Student: What surface does this nanobody cover on its target, an N-6 DNA methylase from Serratia?

The target sequence, possibly a single domain, is MAFMSLELGDKHRGQFFTPWSVASMMAKLQFTGLEQRLLTQPFVTISEPACGAGAMMIAAAAEIQALGYMPSRHMWVSCVDIDVVAMSMAYIQLSSLGIPGEVVLGNALAYERRLVMCTPMHWLEQWPLRLQTLR

The starting nanobody is EVQLVESGGGLVQAGGSLRLSCAASGFPVSYATVTWYRQAPGKEREWVAAIDINGNTEYADSVKGRFTISRDNSKNTVYLQMNSLKPEDTAVYYCNVRLKFYIPGRPDYWGQGTQVTVSS

Tutor: It covers a methionine-rich helical patch and a neighboring strand, using mainly CDR1 and CDR3. All structures and binding effects here are computed, and none is measured. Numbering runs sequentially along each chain, without an antibody scheme. Replacements are always in the binder, and each design is compared with the reference, the best one so far.

Student: Is the Phe27Trp variant a stronger binder?

Tutor: No, it's predicted to be far weaker. Phe27, in CDR1, rests against target Met25, and with tryptophan no reliable complex emerges. The larger ring may not fit there.

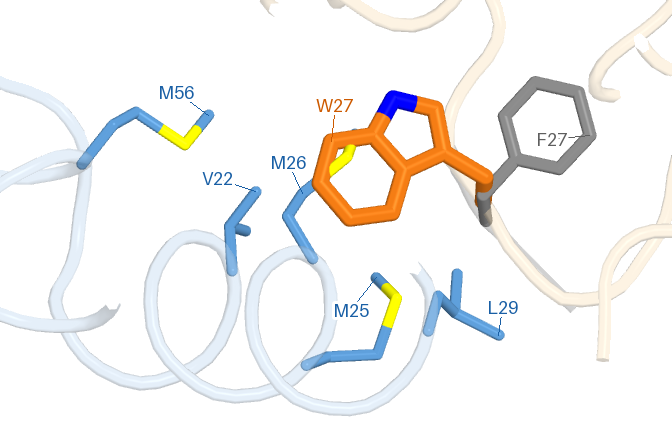
Phe27Trp overlaid on the earlier pose near target Met25 and Leu29, with the old side chain gray, the new one orange and target residues blue. Here and below, any dashes link polar atoms that lie close in one sampled model; some don't hold up in repeat predictions, and the text doesn't count them.

Student: What does Pro104Ser do to affinity?

Tutor: Nothing meaningful; predicted affinity holds steady. This CDR3 position keeps its backbone hydrogen bond to target Arg37. Serine, which unlike proline has a backbone NH and a hydroxyl, adds packing and hydrogen bonds with target Thr45. Binder Tyr102 loses a hydrogen bond to target Ser47, perhaps offsetting that.

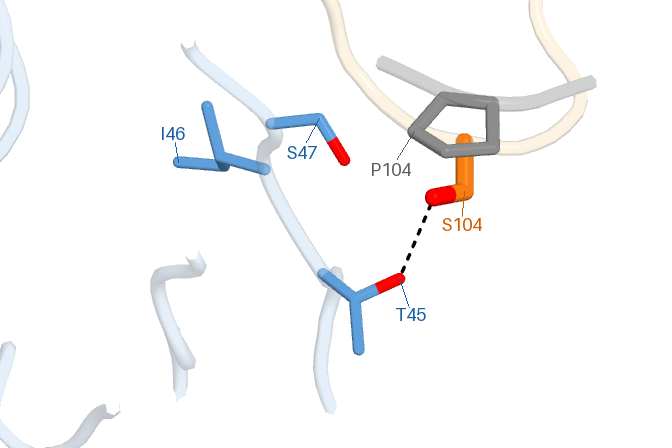
Pro104Ser with target Thr45, Ile46 and Ser47.

Student: Is Ile53Thr likely to make the binder stickier?

Tutor: No, binding is predicted to be unchanged. Ile53, in CDR2, only grazes target Gln15 and Ala50, and threonine makes no lasting contact, so there seems little to lose.

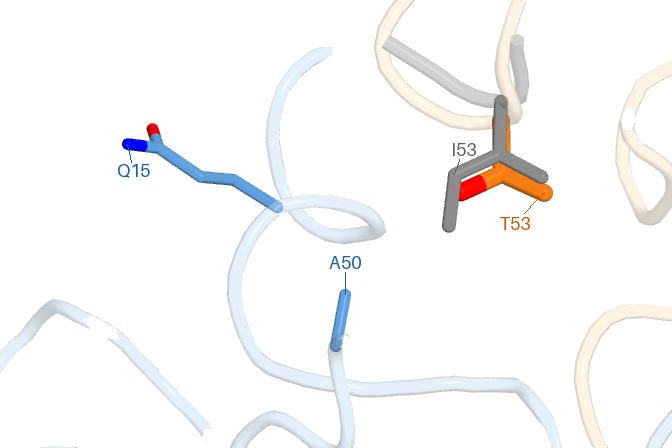
Ile53Thr with target Gln15 and Ala50.

Student: If the reference acquires Tyr109Phe, which way does binding move?

Tutor: Probably nowhere; the prediction stays flat. Tyr109, at the end of CDR3, just brushes target Leu29 and Gln30, and phenylalanine has no stable contact. The hydroxyl appears dispensable in this design.

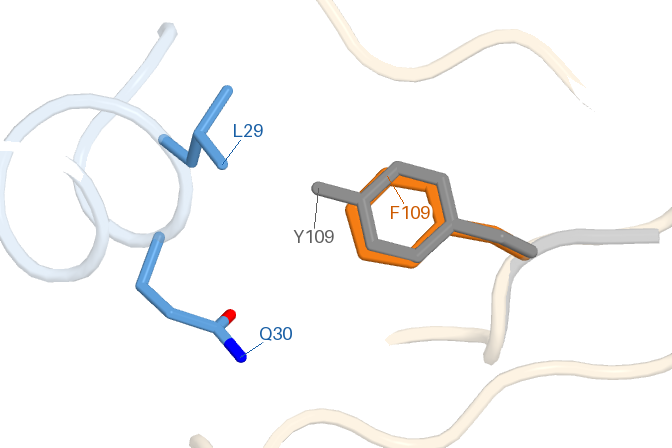
Tyr109Phe with target Leu29 and Gln30.

Student: Is binding diminished with Arg106Lys?

Tutor: No, it is predicted to be enhanced, and this becomes the reference. Both residues at this CDR3 position are positive and hydrogen-bond to the backbone of target Gln30, so the contacts don't explain the gain.

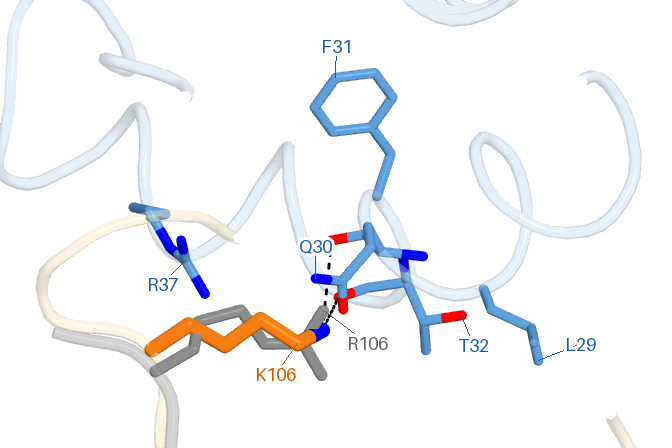
Arg106Lys with target Gln30, Thr32 and Arg37.

Student: Is Tyr102Arg with Lys106Glu beneficial, detrimental or neutral?

Tutor: Strongly detrimental, by prediction. In the reference, CDR3's Tyr102 pairs backbones with target Ser47, makes another hydrogen bond to it, and lies against it and Pro49, while Lys106 bonds to the Gln30 backbone. The variant has no dependable pose. Losing the ring or reversing the charge could each be responsible.

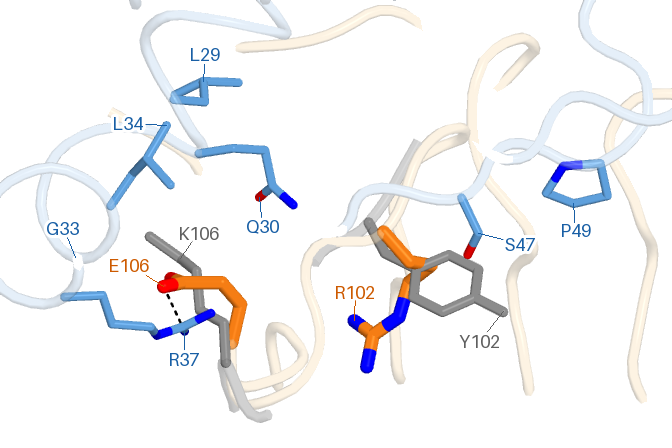
Tyr102Arg and Lys106Glu with target Gln30, Arg37, Ser47 and Pro49.

Student: Does Phe101Leu with Tyr109Leu give a stronger binder?

Tutor: No, a weaker one is predicted. Phe101, in CDR3, sits among target Met26, Ala27, Gln30, Ile46, Glu48, Met56 and Met57. Leucine keeps most of these and reaches Ala60, but loses Met26 and Glu48. Binder Leu109 makes no steady contact, and binder Tyr102 loses Pro49 and a hydrogen bond to Ser47. Despite some new packing elsewhere, the pair falls short, and neither replacement can be blamed individually.

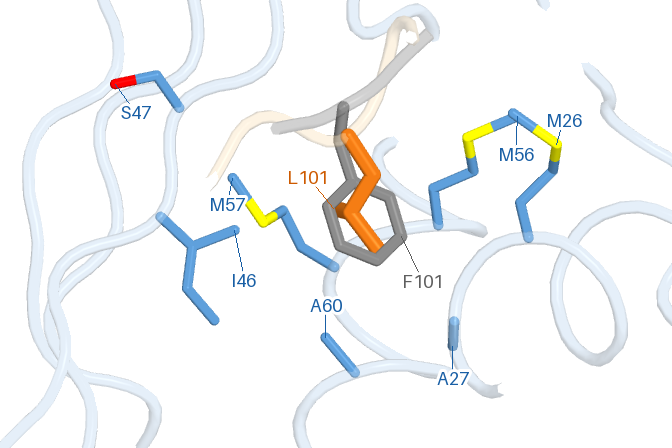
Phe101Leu with target Met26, Ile46, Met56, Met57 and Ala60.

Student: What does Tyr102Ile do to affinity?

Tutor: It sharply lowers predicted affinity. Tyrosine's contacts with target Ser47 and Pro49 give way to an uncertain pose. Isoleucine can form the same backbone bonds in principle, so the side chain apparently matters, perhaps for its flat ring or its hydroxyl. That fits the earlier arginine variant too.

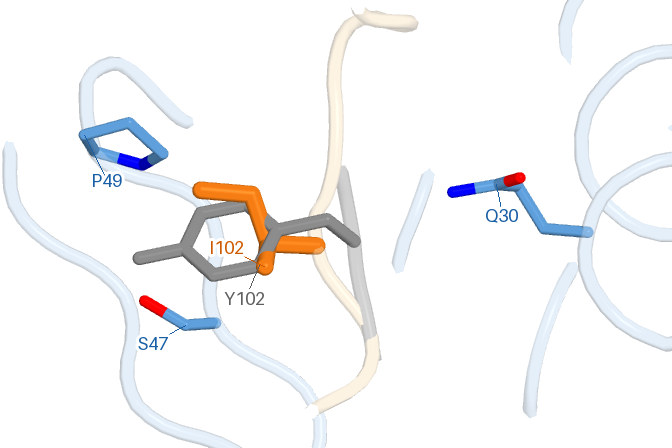
Tyr102Ile with target Gln30, Ser47 and Pro49.

Student: Is Phe101Leu with Pro104Ser likely to make it stickier?

Tutor: Yes, it's predicted to be stickier, and both replacements enter the reference. Leu101 contacts target Met26, Ile46, Met56 and Met57 and keeps the backbone bond to Gln30. Where Pro104 only skims the target strand in the outgoing reference, Ser104 pairs backbones with Thr45 and bonds to Arg37. Binder Ile103 gains target Ile46 and binder Lys106 bonds to the Leu29 backbone, while contacts with target Gln15 disappear.

Serine alone was neutral in the starting design, and leucine fared worse with a different partner. The combination may seat the loop better, but neither earns sole credit.

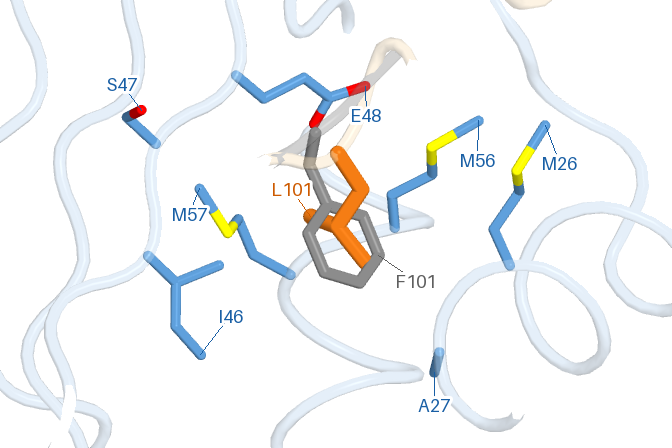
Phe101Leu with target Met26, Ile46, Met56 and Met57.

Student: Suppose the reference acquires Tyr31Arg. Where does binding go?

Tutor: Steeply downward, the prediction says. Tyr31, in CDR1, lies against target Thr18, Val22, Met26 and Met56. With arginine no convincing complex forms, plausibly because a flexible, charged chain poorly replaces a ring on this mostly nonpolar patch.

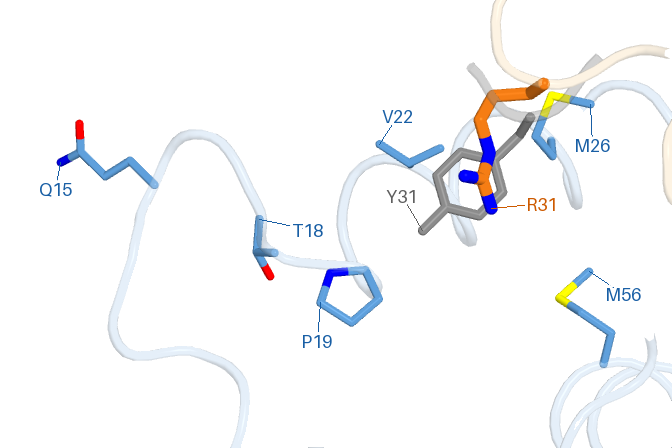
Tyr31Arg with target Thr18, Val22, Met26 and Met56.

Student: Is binding diminished by Ile103Leu with Ser104Leu?

Tutor: No, predicted binding stays about level. Leu103 keeps isoleucine's contacts with target Gln30, Phe31, Val44 and Ile46, adding Arg37 and a backbone bond to Gln30. Leu104 retains the packing and backbone pairing with Thr45 but loses serine's other hydrogen bonds. Binder Leu101 and Lys106 also lose bonds. Gains and losses may cancel, and the reference stands.

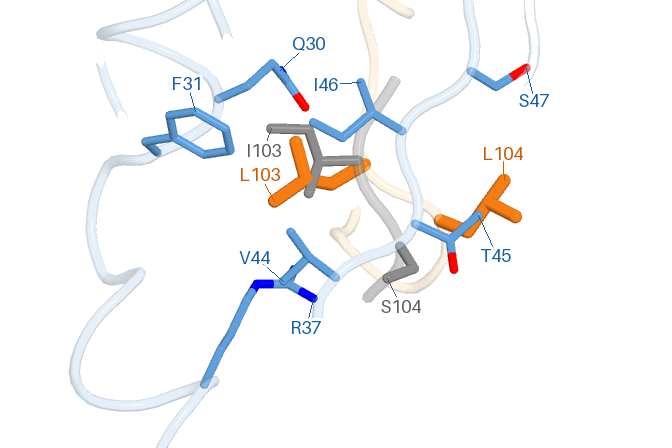
Ile103Leu and Ser104Leu with target Phe31, Arg37, Val44, Thr45 and Ile46.

Student: Which label fits Tyr31Ser: beneficial, detrimental or neutral?

Tutor: Detrimental, with a large predicted loss and no trustworthy pose. Serine offers a hydroxyl but cannot span target Thr18, Val22, Met26 and Met56 as tyrosine does. Together with the arginine result, this suggests the broad aromatic surface is what counts.

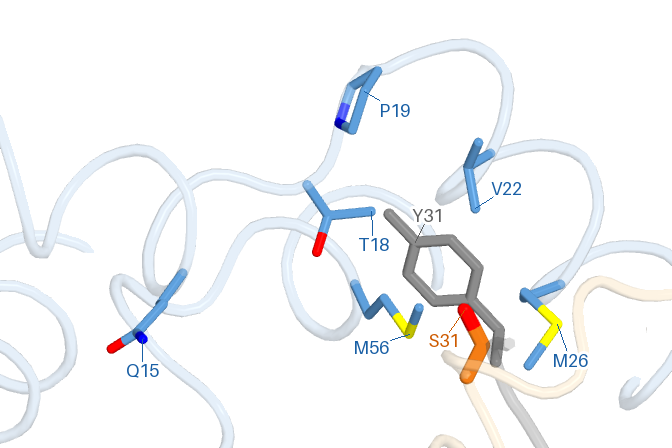
Tyr31Ser with target Thr18, Val22, Met26 and Met56.

Student: Is the Leu101Pro variant a stronger binder?

Tutor: No, it's predicted to be weaker. Proline keeps target Ile46 and the bond to Gln30, and picks up Ala27, but loses Met26, Met56 and Met57. Binder Lys100 also loses its hold on target Ala50. Proline is probably too short to reach the methionines, and its rigid backbone may shift its neighbor.

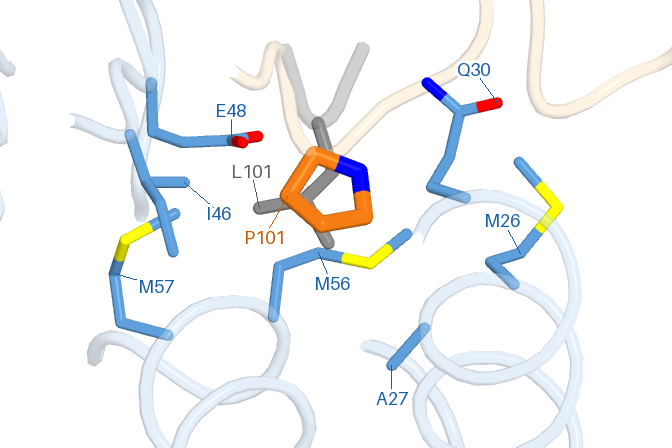
Leu101Pro with target Met26, Ala27, Ile46, Met56 and Met57.

Student: What does Pro28Arg do to affinity?

Tutor: It greatly lowers predicted affinity. Pro28, in CDR1, nestles against target Met25, whereas the arginine variant cannot be placed with confidence. Proline may both shape the loop and supply a compact nonpolar contact, roles that suit arginine poorly.

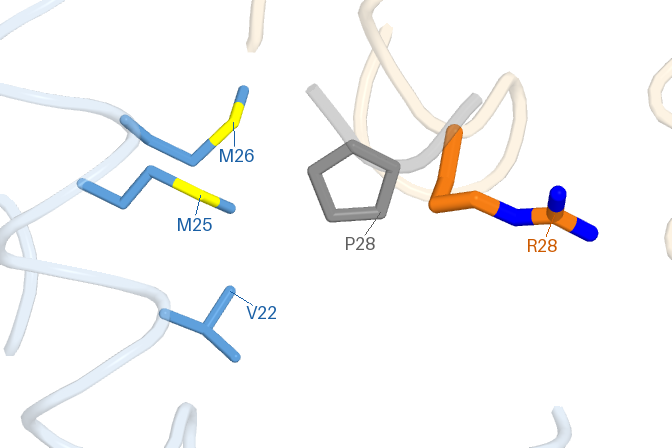
Pro28Arg with target Val22, Met25 and Met26.

Student: Is Ser30His with Lys100His likely to make it stickier?

Tutor: No, it's predicted to be much less sticky. Neither serine nor histidine at CDR1 position 30 steadily touches the target here. In CDR3, Lys100 forms a salt bridge with target Glu48. His100 hydrogen-bonds to Glu48, keeps the bond to the Ala50 backbone and adds packing on Pro49 and Met56, but the salt bridge is gone, as histidine is usually uncharged. Binder Leu101 also loses target Met26. The missing charge is a plausible cause, though the replacements aren't separated.

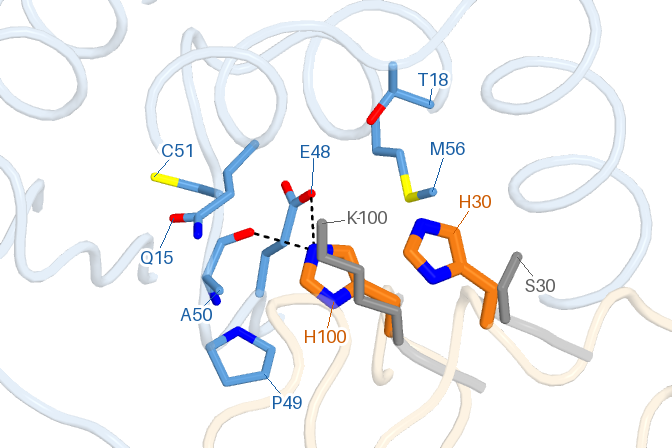
Lys100His and Ser30His with target Glu48, Pro49, Ala50 and Met56.

Student: If the reference acquires Ile103Val, which way does binding move?

Tutor: Upward, according to the prediction, and this becomes the reference. Valine touches the same target residues, Gln30, Phe31, Val44 and Ile46, while binder Lys106 loses its bond to the Leu29 backbone. The contacts don't account for the gain; the smaller branched side chain might simply fit more easily.

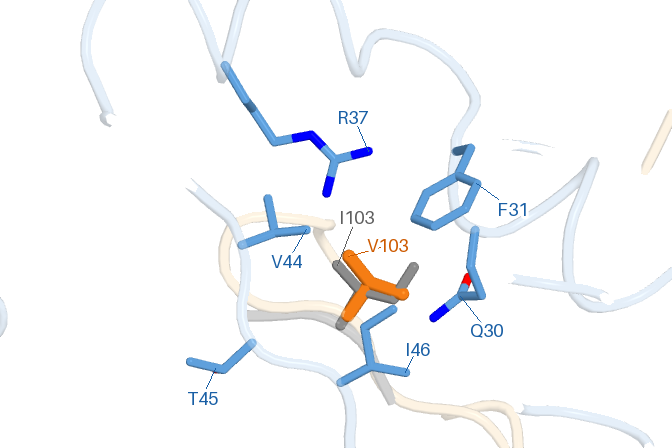
Ile103Val with target Gln30, Phe31, Val44 and Ile46.

Student: Is binding diminished in the Tyr109Lys variant?

Tutor: Yes, it is predicted to be diminished. In this reference Tyr109 hydrogen-bonds to the backbone of target Leu29, while lysine makes no lasting contact. Binder Lys106 gains bonds to the Leu29 and Thr32 backbones but sits close to the similarly positive target Arg37. The lost bond or that repulsion could contribute. So could the lost ring, since phenylalanine was tolerated earlier and the pair containing leucine was not.

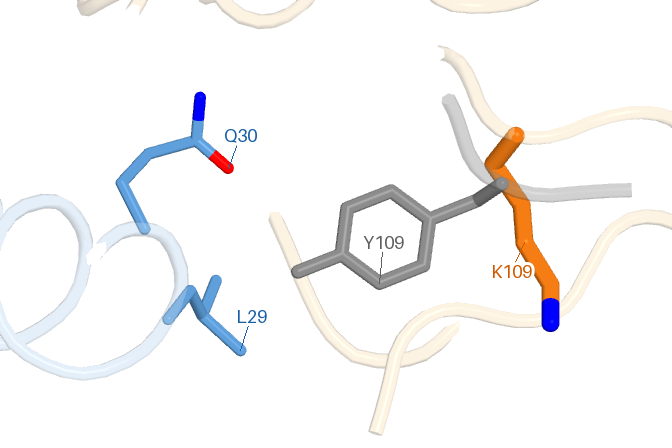
Tyr109Lys with target Leu29 and Gln30.

Student: Which design is best overall?

Tutor: The one carrying Phe101Leu, Ile103Val, Pro104Ser and Arg106Lys, all in CDR3. It is predicted to bind far better than the start, with a confidently modelled interface.

Its sequence is EVQLVESGGGLVQAGGSLRLSCAASGFPVSYATVTWYRQAPGKEREWVAAIDINGNTEYADSVKGRFTISRDNSKNTVYLQMNSLKPEDTAVYYCNVRLKLYVSGKPDYWGQGTQVTVSS

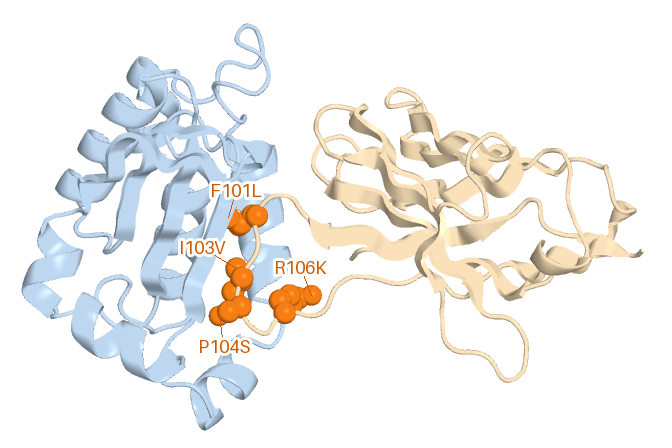
The final complex, with the target pale blue, the binder pale orange and the side chains that differ from the start as orange spheres.

Student: So what does this target want from a binder?

Tutor: The predictions favor a CDR1 that covers the target's nonpolar helical patch, with Phe27 retained, compact Pro28 on Met25, and aromatic Tyr31 across Val22, Met26 and Met56.

In CDR3 they favor positive Lys100 beside target Glu48, a hydrophobic residue at 101 long enough to reach the methionines, and small, branched Val103 against Phe31, Val44 and Ile46. Tyr102 and Ser104 pair with the target strand at Ser47 and Thr45, and tyrosine's side chain appears much harder to replace than serine's. Lysine is preferred to arginine at 106, and an aromatic residue looks safest at 109.

They argue against tryptophan at 27, arginine at 28, proline at 101, lysine at 109, and giving up the ring at 31 or 102. Removing the positive charge at 100 or reversing it at 106 also looks risky, though each appears only alongside another replacement.